Student: The target is an Ig domain-containing protein from the Rhizobium/Agrobacterium group, with this sequence: MTPFAVTYGGNRFAWSTRESVLVMPDVAGGSGRYVYALATATPLPAGLSFNSATGVFSGHVQVAGDFQFSILVWDSATGAMTTAVARIVVVK

The starting design is a 90-residue minibinder: MSREEAITILAGPLGGFLKIDKGGKISEKDAREFRERYRDDIRRIARVFSRKEMENVFENAFRYSPPDFRRKLERFAKLFFEIFDEVLSE

A model of the two together, with the target as the first chain:
């Protein structure tokens, strides 16, 4: 049985406050029908948005920081759950 | 235990809830079995996140979720916090 796995490791390491970010998940296994739930106690930095249908973080992040976000991922066809962490480093 | 590890633990109760949440309602039997199965996991989460922090986790999840999934998360949150508040009062 191939495990269902999600990672954000295929993205750029760092982004500038002068550019828009695009941070995307890579998925192995599963049905291809995923729902992503952002599971973080801290708010997203100003300018950053998250799409729970695609797992994509996007936008123009207006402050420098080293941000980590936990994501719960549900395969709605099989009922399987997994977790992933997205690290987004923004520099001036 | 880290906050990231606590969120990994949260995957269990959420996955369990999604399996029993049929058309927006769960049976009394399923609710009882859910509480028994996941109470220890929710206690472990409560040692890492305050109630306010956990409210913020759900609010952020709601904010970015499409309406149908948001409704499932809202129902999960209701049951989750019933148990969370019980374990906080121990």
């Amino acid at each position: 049985m191939t495990p269902f796995a999600v990672t954000y490791g295929g993205n750029r390491f760092a982004w500038s406050t002068r550019e828009s970010v695009l941070v995307m998940p890579d998925v192995a296994g599963g049905s291809g029908r995923y729902v992503y739930a952002l599971a973080t106690a801290t708010p997203l930095p100003a300018g950053l948005s998250f799409n729970s249908a695609t797992g994509v973080f996007s936008g123009h992040v207006q402050v420098a920081g080293d941000f980590q976000f936990s994501i719960l991922v549900w395969d709605s066809a099989t009922g399987a759950m997994t977790t992933a962490v997205a690290r987004i480093v923004v520099v001036k | 235990m880290s906050r990231e590890e606590a969120i990994t633990i949260l995957a269990g109760p959420l996955g369990g809830f999604l399996k029993i949440d049929k058309g927006g309602k769960i049976s009394e039997k399923d609710a009882r079995e859910f509480r028994e199965r996941y109470r220890d996991d929710i206690r472990r989460i409560a040692r890492v996140f305050s109630r306010k922090e956990m409210e913020n986790v759900f609010e952020n999840a709601f904010r970015y979720s499409p309406p149908d999934f948001r409704r499932k998360l809202e129902r999960f949150a209701k049951l989750f916090f019933e148990i969370f508040d019980e374990v906080l009062s121990e």

How does it sit on the target?

Tutor: All structures and binding outcomes here are predictions, with no experiment behind them. The binder covers a largely nonpolar patch of strands and loops. From helix 1, Ile7 and Leu10 meet target Leu72, Ala11 and Leu14 meet target Met81, and Leu18 rests on target Trp74. Helix 3 lies along the target's Ala39 to Thr42 loop. Binder Tyr64 nestles against target Leu38, Leu44 and Phe50, while binder Phe69 touches target Val35 and Trp74.

Student: True or false: Val57→Ile with Ala61→Met would cost the binder some binding.

Tutor: False; it is predicted to gain binding, and this variant becomes the reference, the design we build on and compare against. In helix 3, Ile57 keeps valine's contacts with target Ala39, Thr40 and Ala41. Ala61 only grazed target Leu38, whereas Met61 reaches target Ala37 and Ala39. Larger nonpolar side chains plausibly fill the space over these small alanines, though either replacement could be responsible.

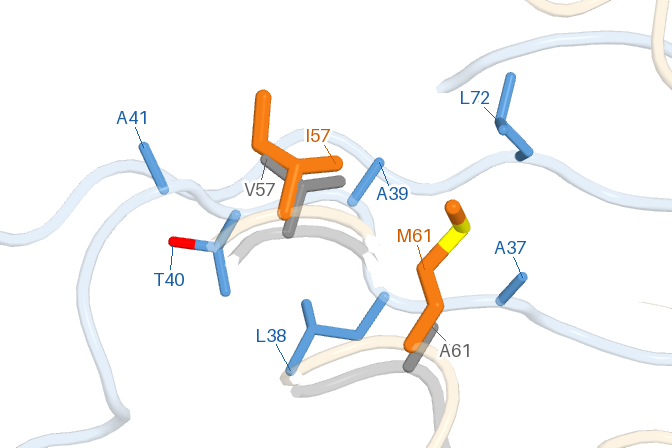
Binder Val57→Ile and Ala61→Met beside target Ala37 to Ala41, with old side chains gray, new ones orange and target residues blue. Dashes in these pictures mark polar contacts in a single prediction; the text follows the consensus of the predictions, so the two can differ.

Student: If Glu4→Gln and Asn56→Lys were made, would you call the result a stronger or weaker binder?

Tutor: Neither; predicted binding is comparable, so the reference stays. In helix 1, position 4 switches its hydrogen bond from target Gln68 to Ser70 and still touches target Val85. In helix 3, Lys56 leans on target Ala41 as asparagine did. It looks like an even trade.

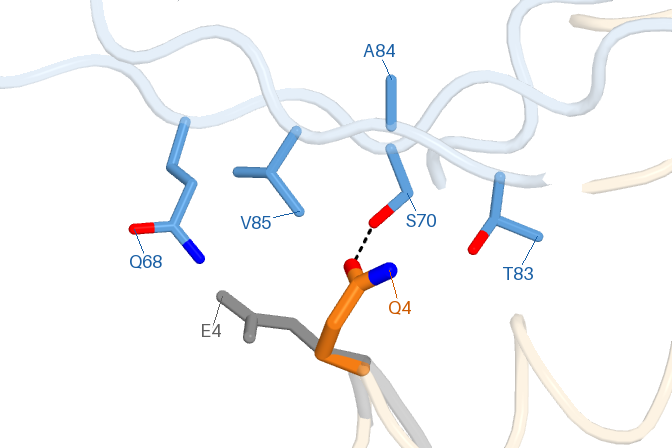
Binder Glu4→Gln near target Gln68, Ser70 and Val85.

Student: Does Leu14→Val with Ser65→Asn leave binding unchanged?

Tutor: No, predicted binding drops sharply. Leu14 lay against target Met81, and loop residue Ser65 skimmed target Ser52. The variant cannot be placed reliably on the target, so there are no new contacts to explain the loss.

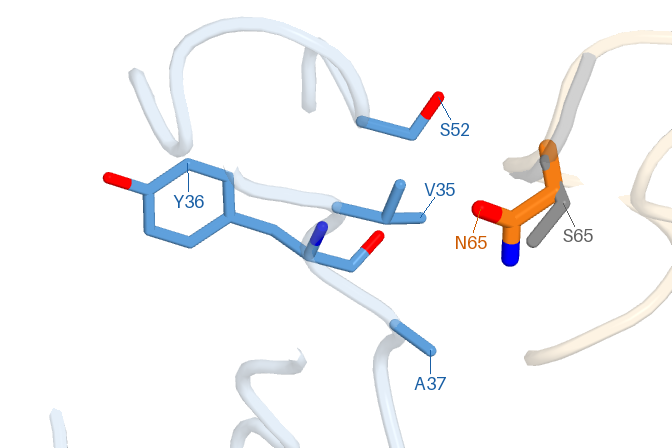
Binder Ser65→Asn near target Val35, Ala37 and Ser52.

Student: In which direction do Ala11→Val and Tyr64→Leu push binding?

Tutor: Steeply downward, in the prediction. Val11 still meets target Met81. In the binder's loop, Leu64 keeps target Leu38 and a backbone hydrogen bond to target Ser52, but exchanges target Leu44 for Phe50. Binder Leu10 also loses target Leu72. Losing the ring or adding bulk at position 11 may disturb the fit.

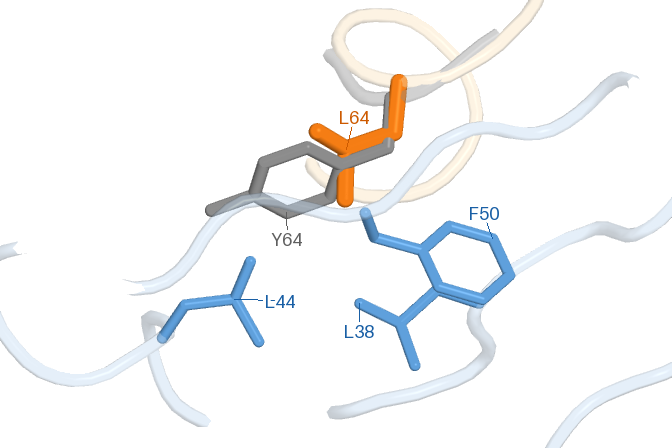
Binder Tyr64→Leu beside target Leu38, Leu44 and Phe50.

Student: Do Leu14→Phe and Leu18→Phe bring about stronger binding than the reference's?

Tutor: No, modelled binding weakens greatly. Position 14 still touches target Met81, and position 18 target Trp74, so the contacts don't explain it. Perhaps rigid rings fit less well than leucines against these bulky partners.

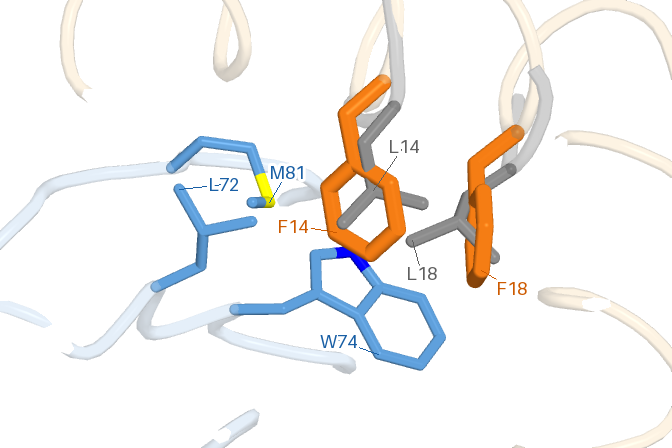
Binder Leu14→Phe and Leu18→Phe beside target Leu72, Trp74 and Met81.

Student: True or false: Leu18→Lys with Tyr64→Phe would cost some binding.

Tutor: True, much of the predicted binding is lost, and no dependable arrangement emerges. Lysine brings a charge where leucine covered target Trp74, and phenylalanine removes the hydroxyl from the ring that met target Leu38 and Leu44. Either could matter.

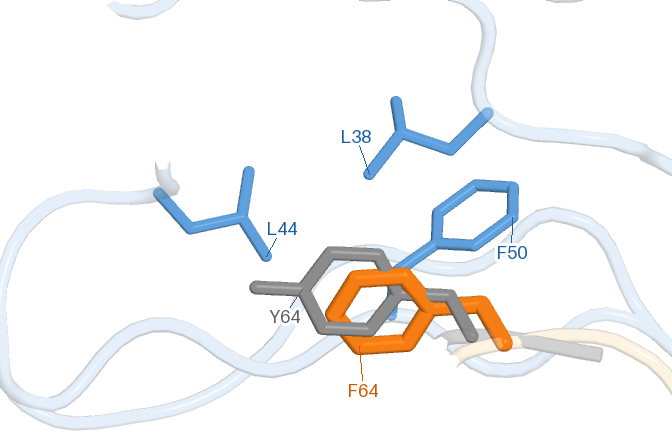
Binder Tyr64→Phe near target Leu38, Leu44 and Phe50.

Student: With Asn56→Val and Tyr64→Asp, would you call the binder stronger or weaker?

Tutor: Weaker, as computed. Val56 stays on target Ala41. Asp64 preserves the backbone hydrogen bond to target Ser52 but gives up target Leu38 and Leu44, and a short, charged side chain probably suits those leucines poorly. Meanwhile, binder Met61 takes over from Leu10 in touching target Leu72.

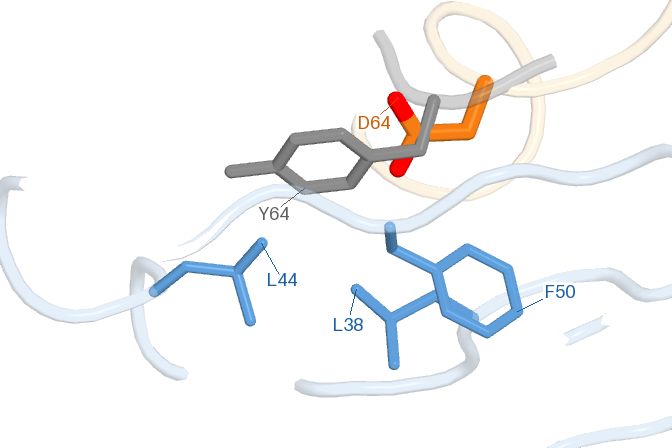
Binder Tyr64→Asp near target Leu38, Leu44 and Phe50.

Student: Do Glu53→Asp and Phe69→Asp leave binding unchanged?

Tutor: No, computed binding goes far down. Position 53, in helix 3, hardly reaches target Ala41 either way. In helix 4, Asp69 keeps target Val35 but loses Trp74. Exchanging an aromatic contact for a charge on nonpolar surface seems the likelier cause, and new contacts from binder Leu14 and Met61 don't compensate.

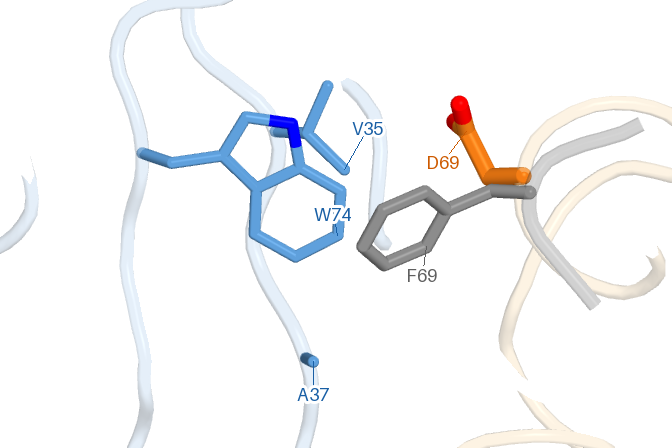
Binder Phe69→Asp near target Val35, Ala37 and Trp74.

Student: Which way do Met61→Ala and Lys78→Pro push binding?

Tutor: Downward, by a large predicted margin. Ala61 gives up methionine's contacts with target Ala37 and Ala39. Position 78 has no lasting contact with the target before or after, but proline lacks the backbone hydrogen a helix needs and could disrupt helix 4.

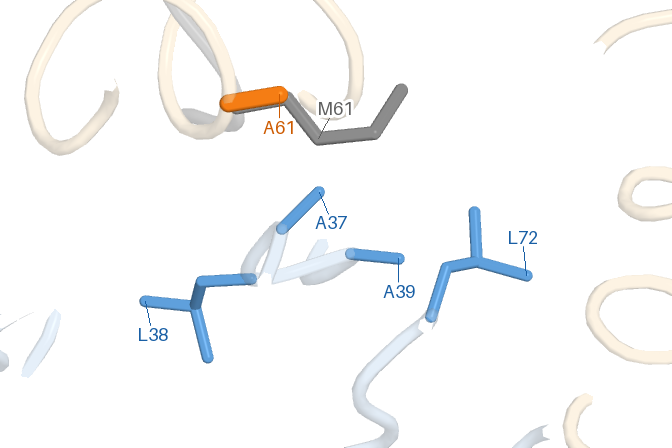
Binder Met61→Ala near target Ala37, Leu38 and Ala39.

Student: Does Leu14→Gln with Gly15→Asn give stronger binding than the reference?

Tutor: No, binding is expected to weaken severely, with no trustworthy placement on the target. Leu14 rested on target Met81, which neighbouring Gly15 only brushed. Making position 14 polar may remove useful nonpolar cover, though Asn15 could contribute.

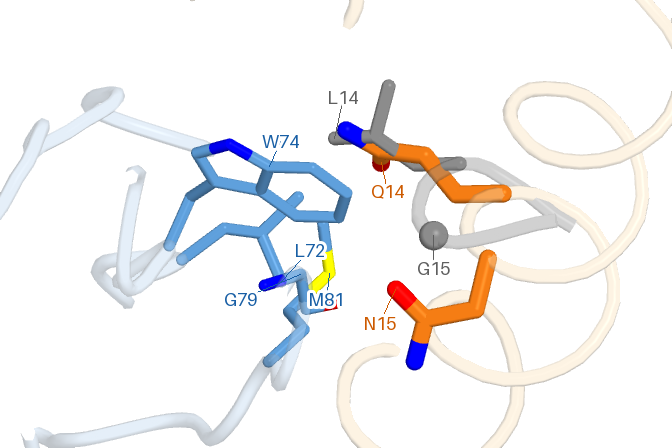
Binder Leu14→Gln and Gly15→Asn near target Trp74, Gly79 and Met81.

Student: True or false: Leu18→Tyr with Pro66→Asn would cost the binder some of its hold.

Tutor: True, predicted binding is lost. Leucine sat against target Trp74, whereas Tyr18 only skims it and target Ser76, suggesting a poorer fit. Loop residue 66, formerly just brushing target Ser52, gains a backbone hydrogen bond to it. Binder Leu14 picks up target Trp74, while binder Ile7 loses target Leu72.

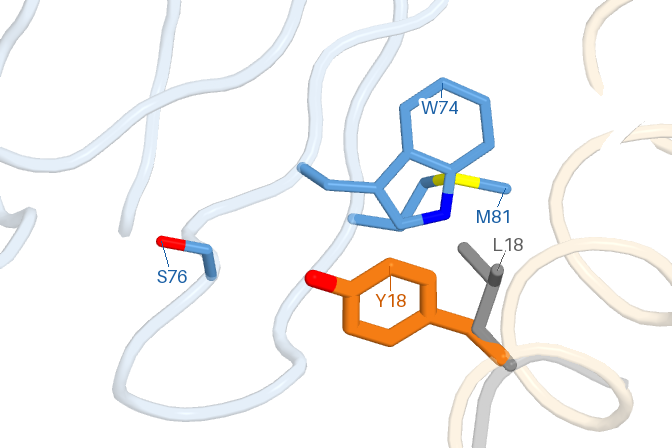
Binder Leu18→Tyr near target Trp74, Ser76 and Met81.

Student: Would Ile7→Glu and Ala11→Glu make a stronger or weaker binder?

Tutor: Weaker, by prediction. Ile7 lay against target Ala39, Ser70 and Leu72; Glu7 instead hydrogen-bonds to target Thr40, Ser70 and the Ala41 backbone. Glu11 keeps target Met81, adds Thr82 and bonds to target Thr83, which binder Thr8 releases. The new hydrogen bonds probably cannot repay the lost nonpolar contact and the cost of drawing charges out of water.

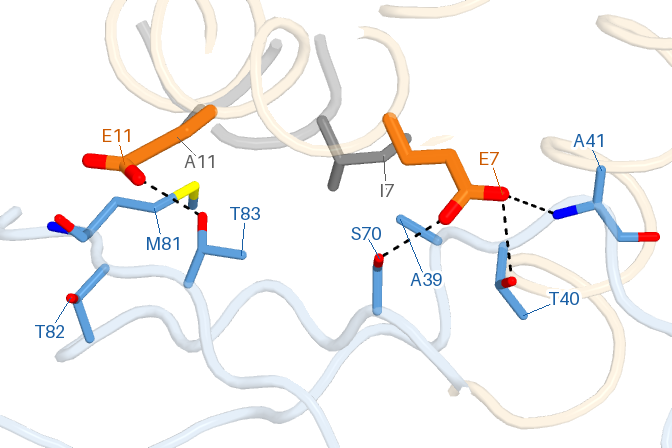
Binder Ile7→Glu and Ala11→Glu near target Thr40, Ser70, Met81 and Thr83.

Student: Do Gly15→Gln and Pro66→Val leave binding unchanged?

Tutor: No, predicted binding goes up, making this the new reference. Both old residues scarcely met the target. Gln15 now lies on target Met81 and hydrogen-bonds to the target's Gly79 backbone. Val66 contacts target Val35, Ser52 and Ala53, and its backbone bonds to that serine. Binder Met61 and Tyr64 also gain backbone hydrogen bonds with the target's Leu38 backbone. Removing proline may let the loop settle closer, but the replacements' effects cannot be separated.

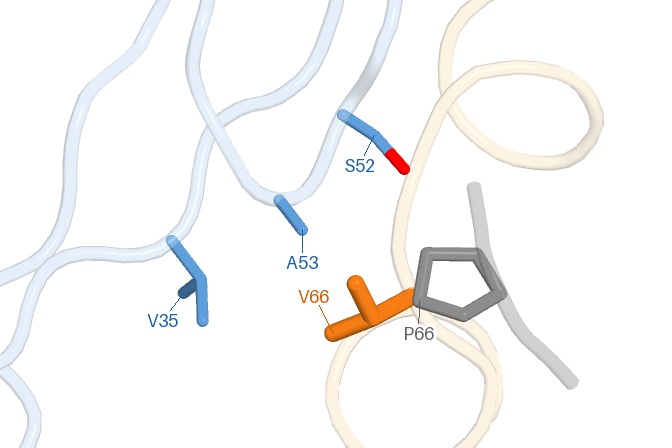
Binder Pro66→Val beside target Val35, Ser52 and Ala53.

Student: In which direction does Leu14→Val with Ile57→Phe push binding?

Tutor: Far downward, as modelled. Val14 keeps target Met81, while Phe57 keeps target Ala39 and Thr40 but loses Ala41. Helix 1 also loses contacts with target Leu72, Thr83 and Val85, suggesting that the altered side-chain sizes shift the binder.

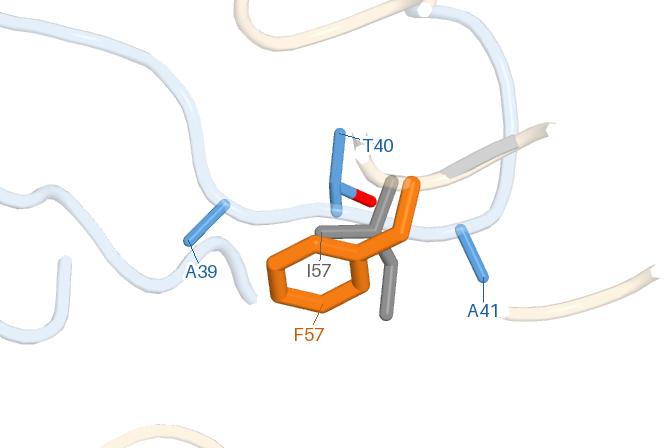
Binder Ile57→Phe near target Ala39, Thr40 and Ala41.

Student: Do Thr8→Asp and Met61→Ala bring about stronger binding?

Tutor: No; predicted binding roughly matches the reference, which stays. In helix 1, Asp8 hydrogen-bonds to target Thr83 as threonine did. Ala61 loses target Ala37 and Ala39 but retains the backbone bond with target Leu38. Methionine thus seems dispensable here, which casts suspicion on Lys78→Pro for the earlier loss, although the surrounding design differs.

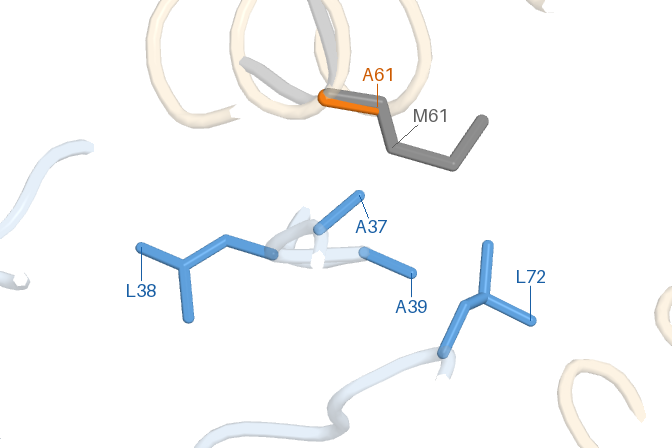
Binder Met61→Ala beside target Ala37, Leu38 and Ala39.

Student: True or false: Glu4→Gln with Asn56→Arg would cost some binding.

Tutor: False; computed binding improves, and this variant becomes the reference. Gln4 again trades target Gln68 for Ser70, and Arg56 touches target Ala41 as asparagine did. Binder Gln15 moves its hydrogen bond to the target's Met81 backbone, and binder Ile7 loses target Leu72. These contacts don't clearly explain the gain. Gln4 brought no improvement alongside Lys56, so arginine or the intervening replacements may matter.

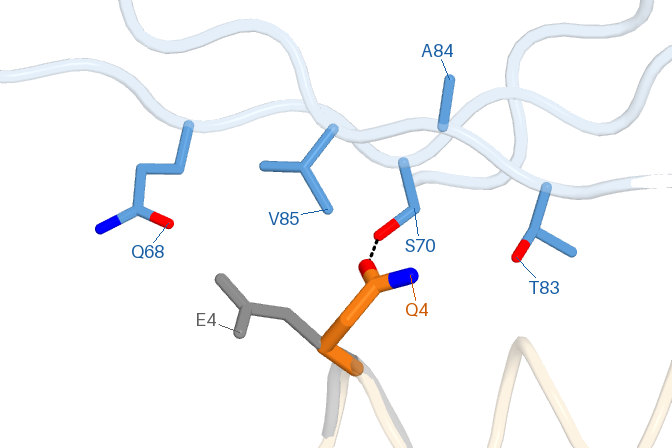
Binder Glu4→Gln beside target Gln68, Ser70 and Val85.

Student: Which design comes out best overall?

Tutor: That one, carrying Glu4→Gln, Gly15→Gln, Asn56→Arg, Val57→Ile, Ala61→Met and Pro66→Val. Its interface is modelled with confidence, and it is predicted to bind far better than the start. Its sequence is: MSRQEAITILAGPLQGFLKIDKGGKISEKDAREFRERYRDDIRRIARVFSRKEMERIFENMFRYSVPDFRRKLERFAKLFFEIFDEVLSE

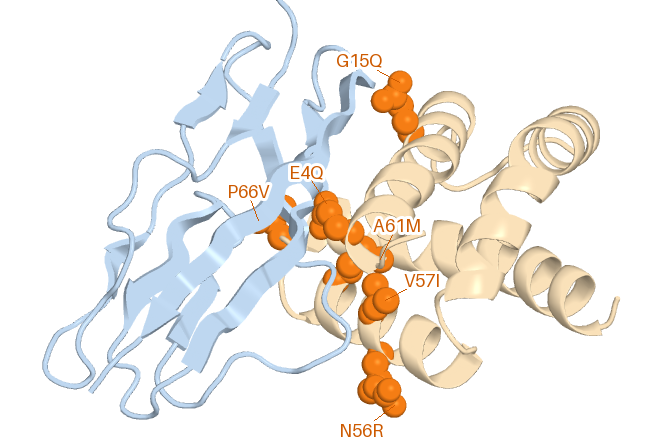
The whole final complex, with the target pale blue, the binder pale orange and side chains that differ from the start as orange spheres.

Student: So what does this target want from a binder?

Tutor: The predictions favor a closely fitted nonpolar center, though paired replacements make each position's preference an inference. That means Ile7 against target Ala39, Ala11 and Leu14 on target Met81, Leu18 and Phe69 around target Trp74, Ile57 along target Ala39 to Ala41, and Tyr64 against target Leu38, Leu44 and Phe50. Around it, they favor hydrogen-bonding Gln15 together with compact, nonpolar Val66, backbone pairing with target Leu38, and Gln4 together with Arg56. Binder positions 8 and 61 appear more forgiving.

They disfavor resizing binder Leu14 and Leu18 or making them polar, replacing Tyr64, a ring at position 57, acidic side chains at 7, 11 or 69, and proline within helix 4.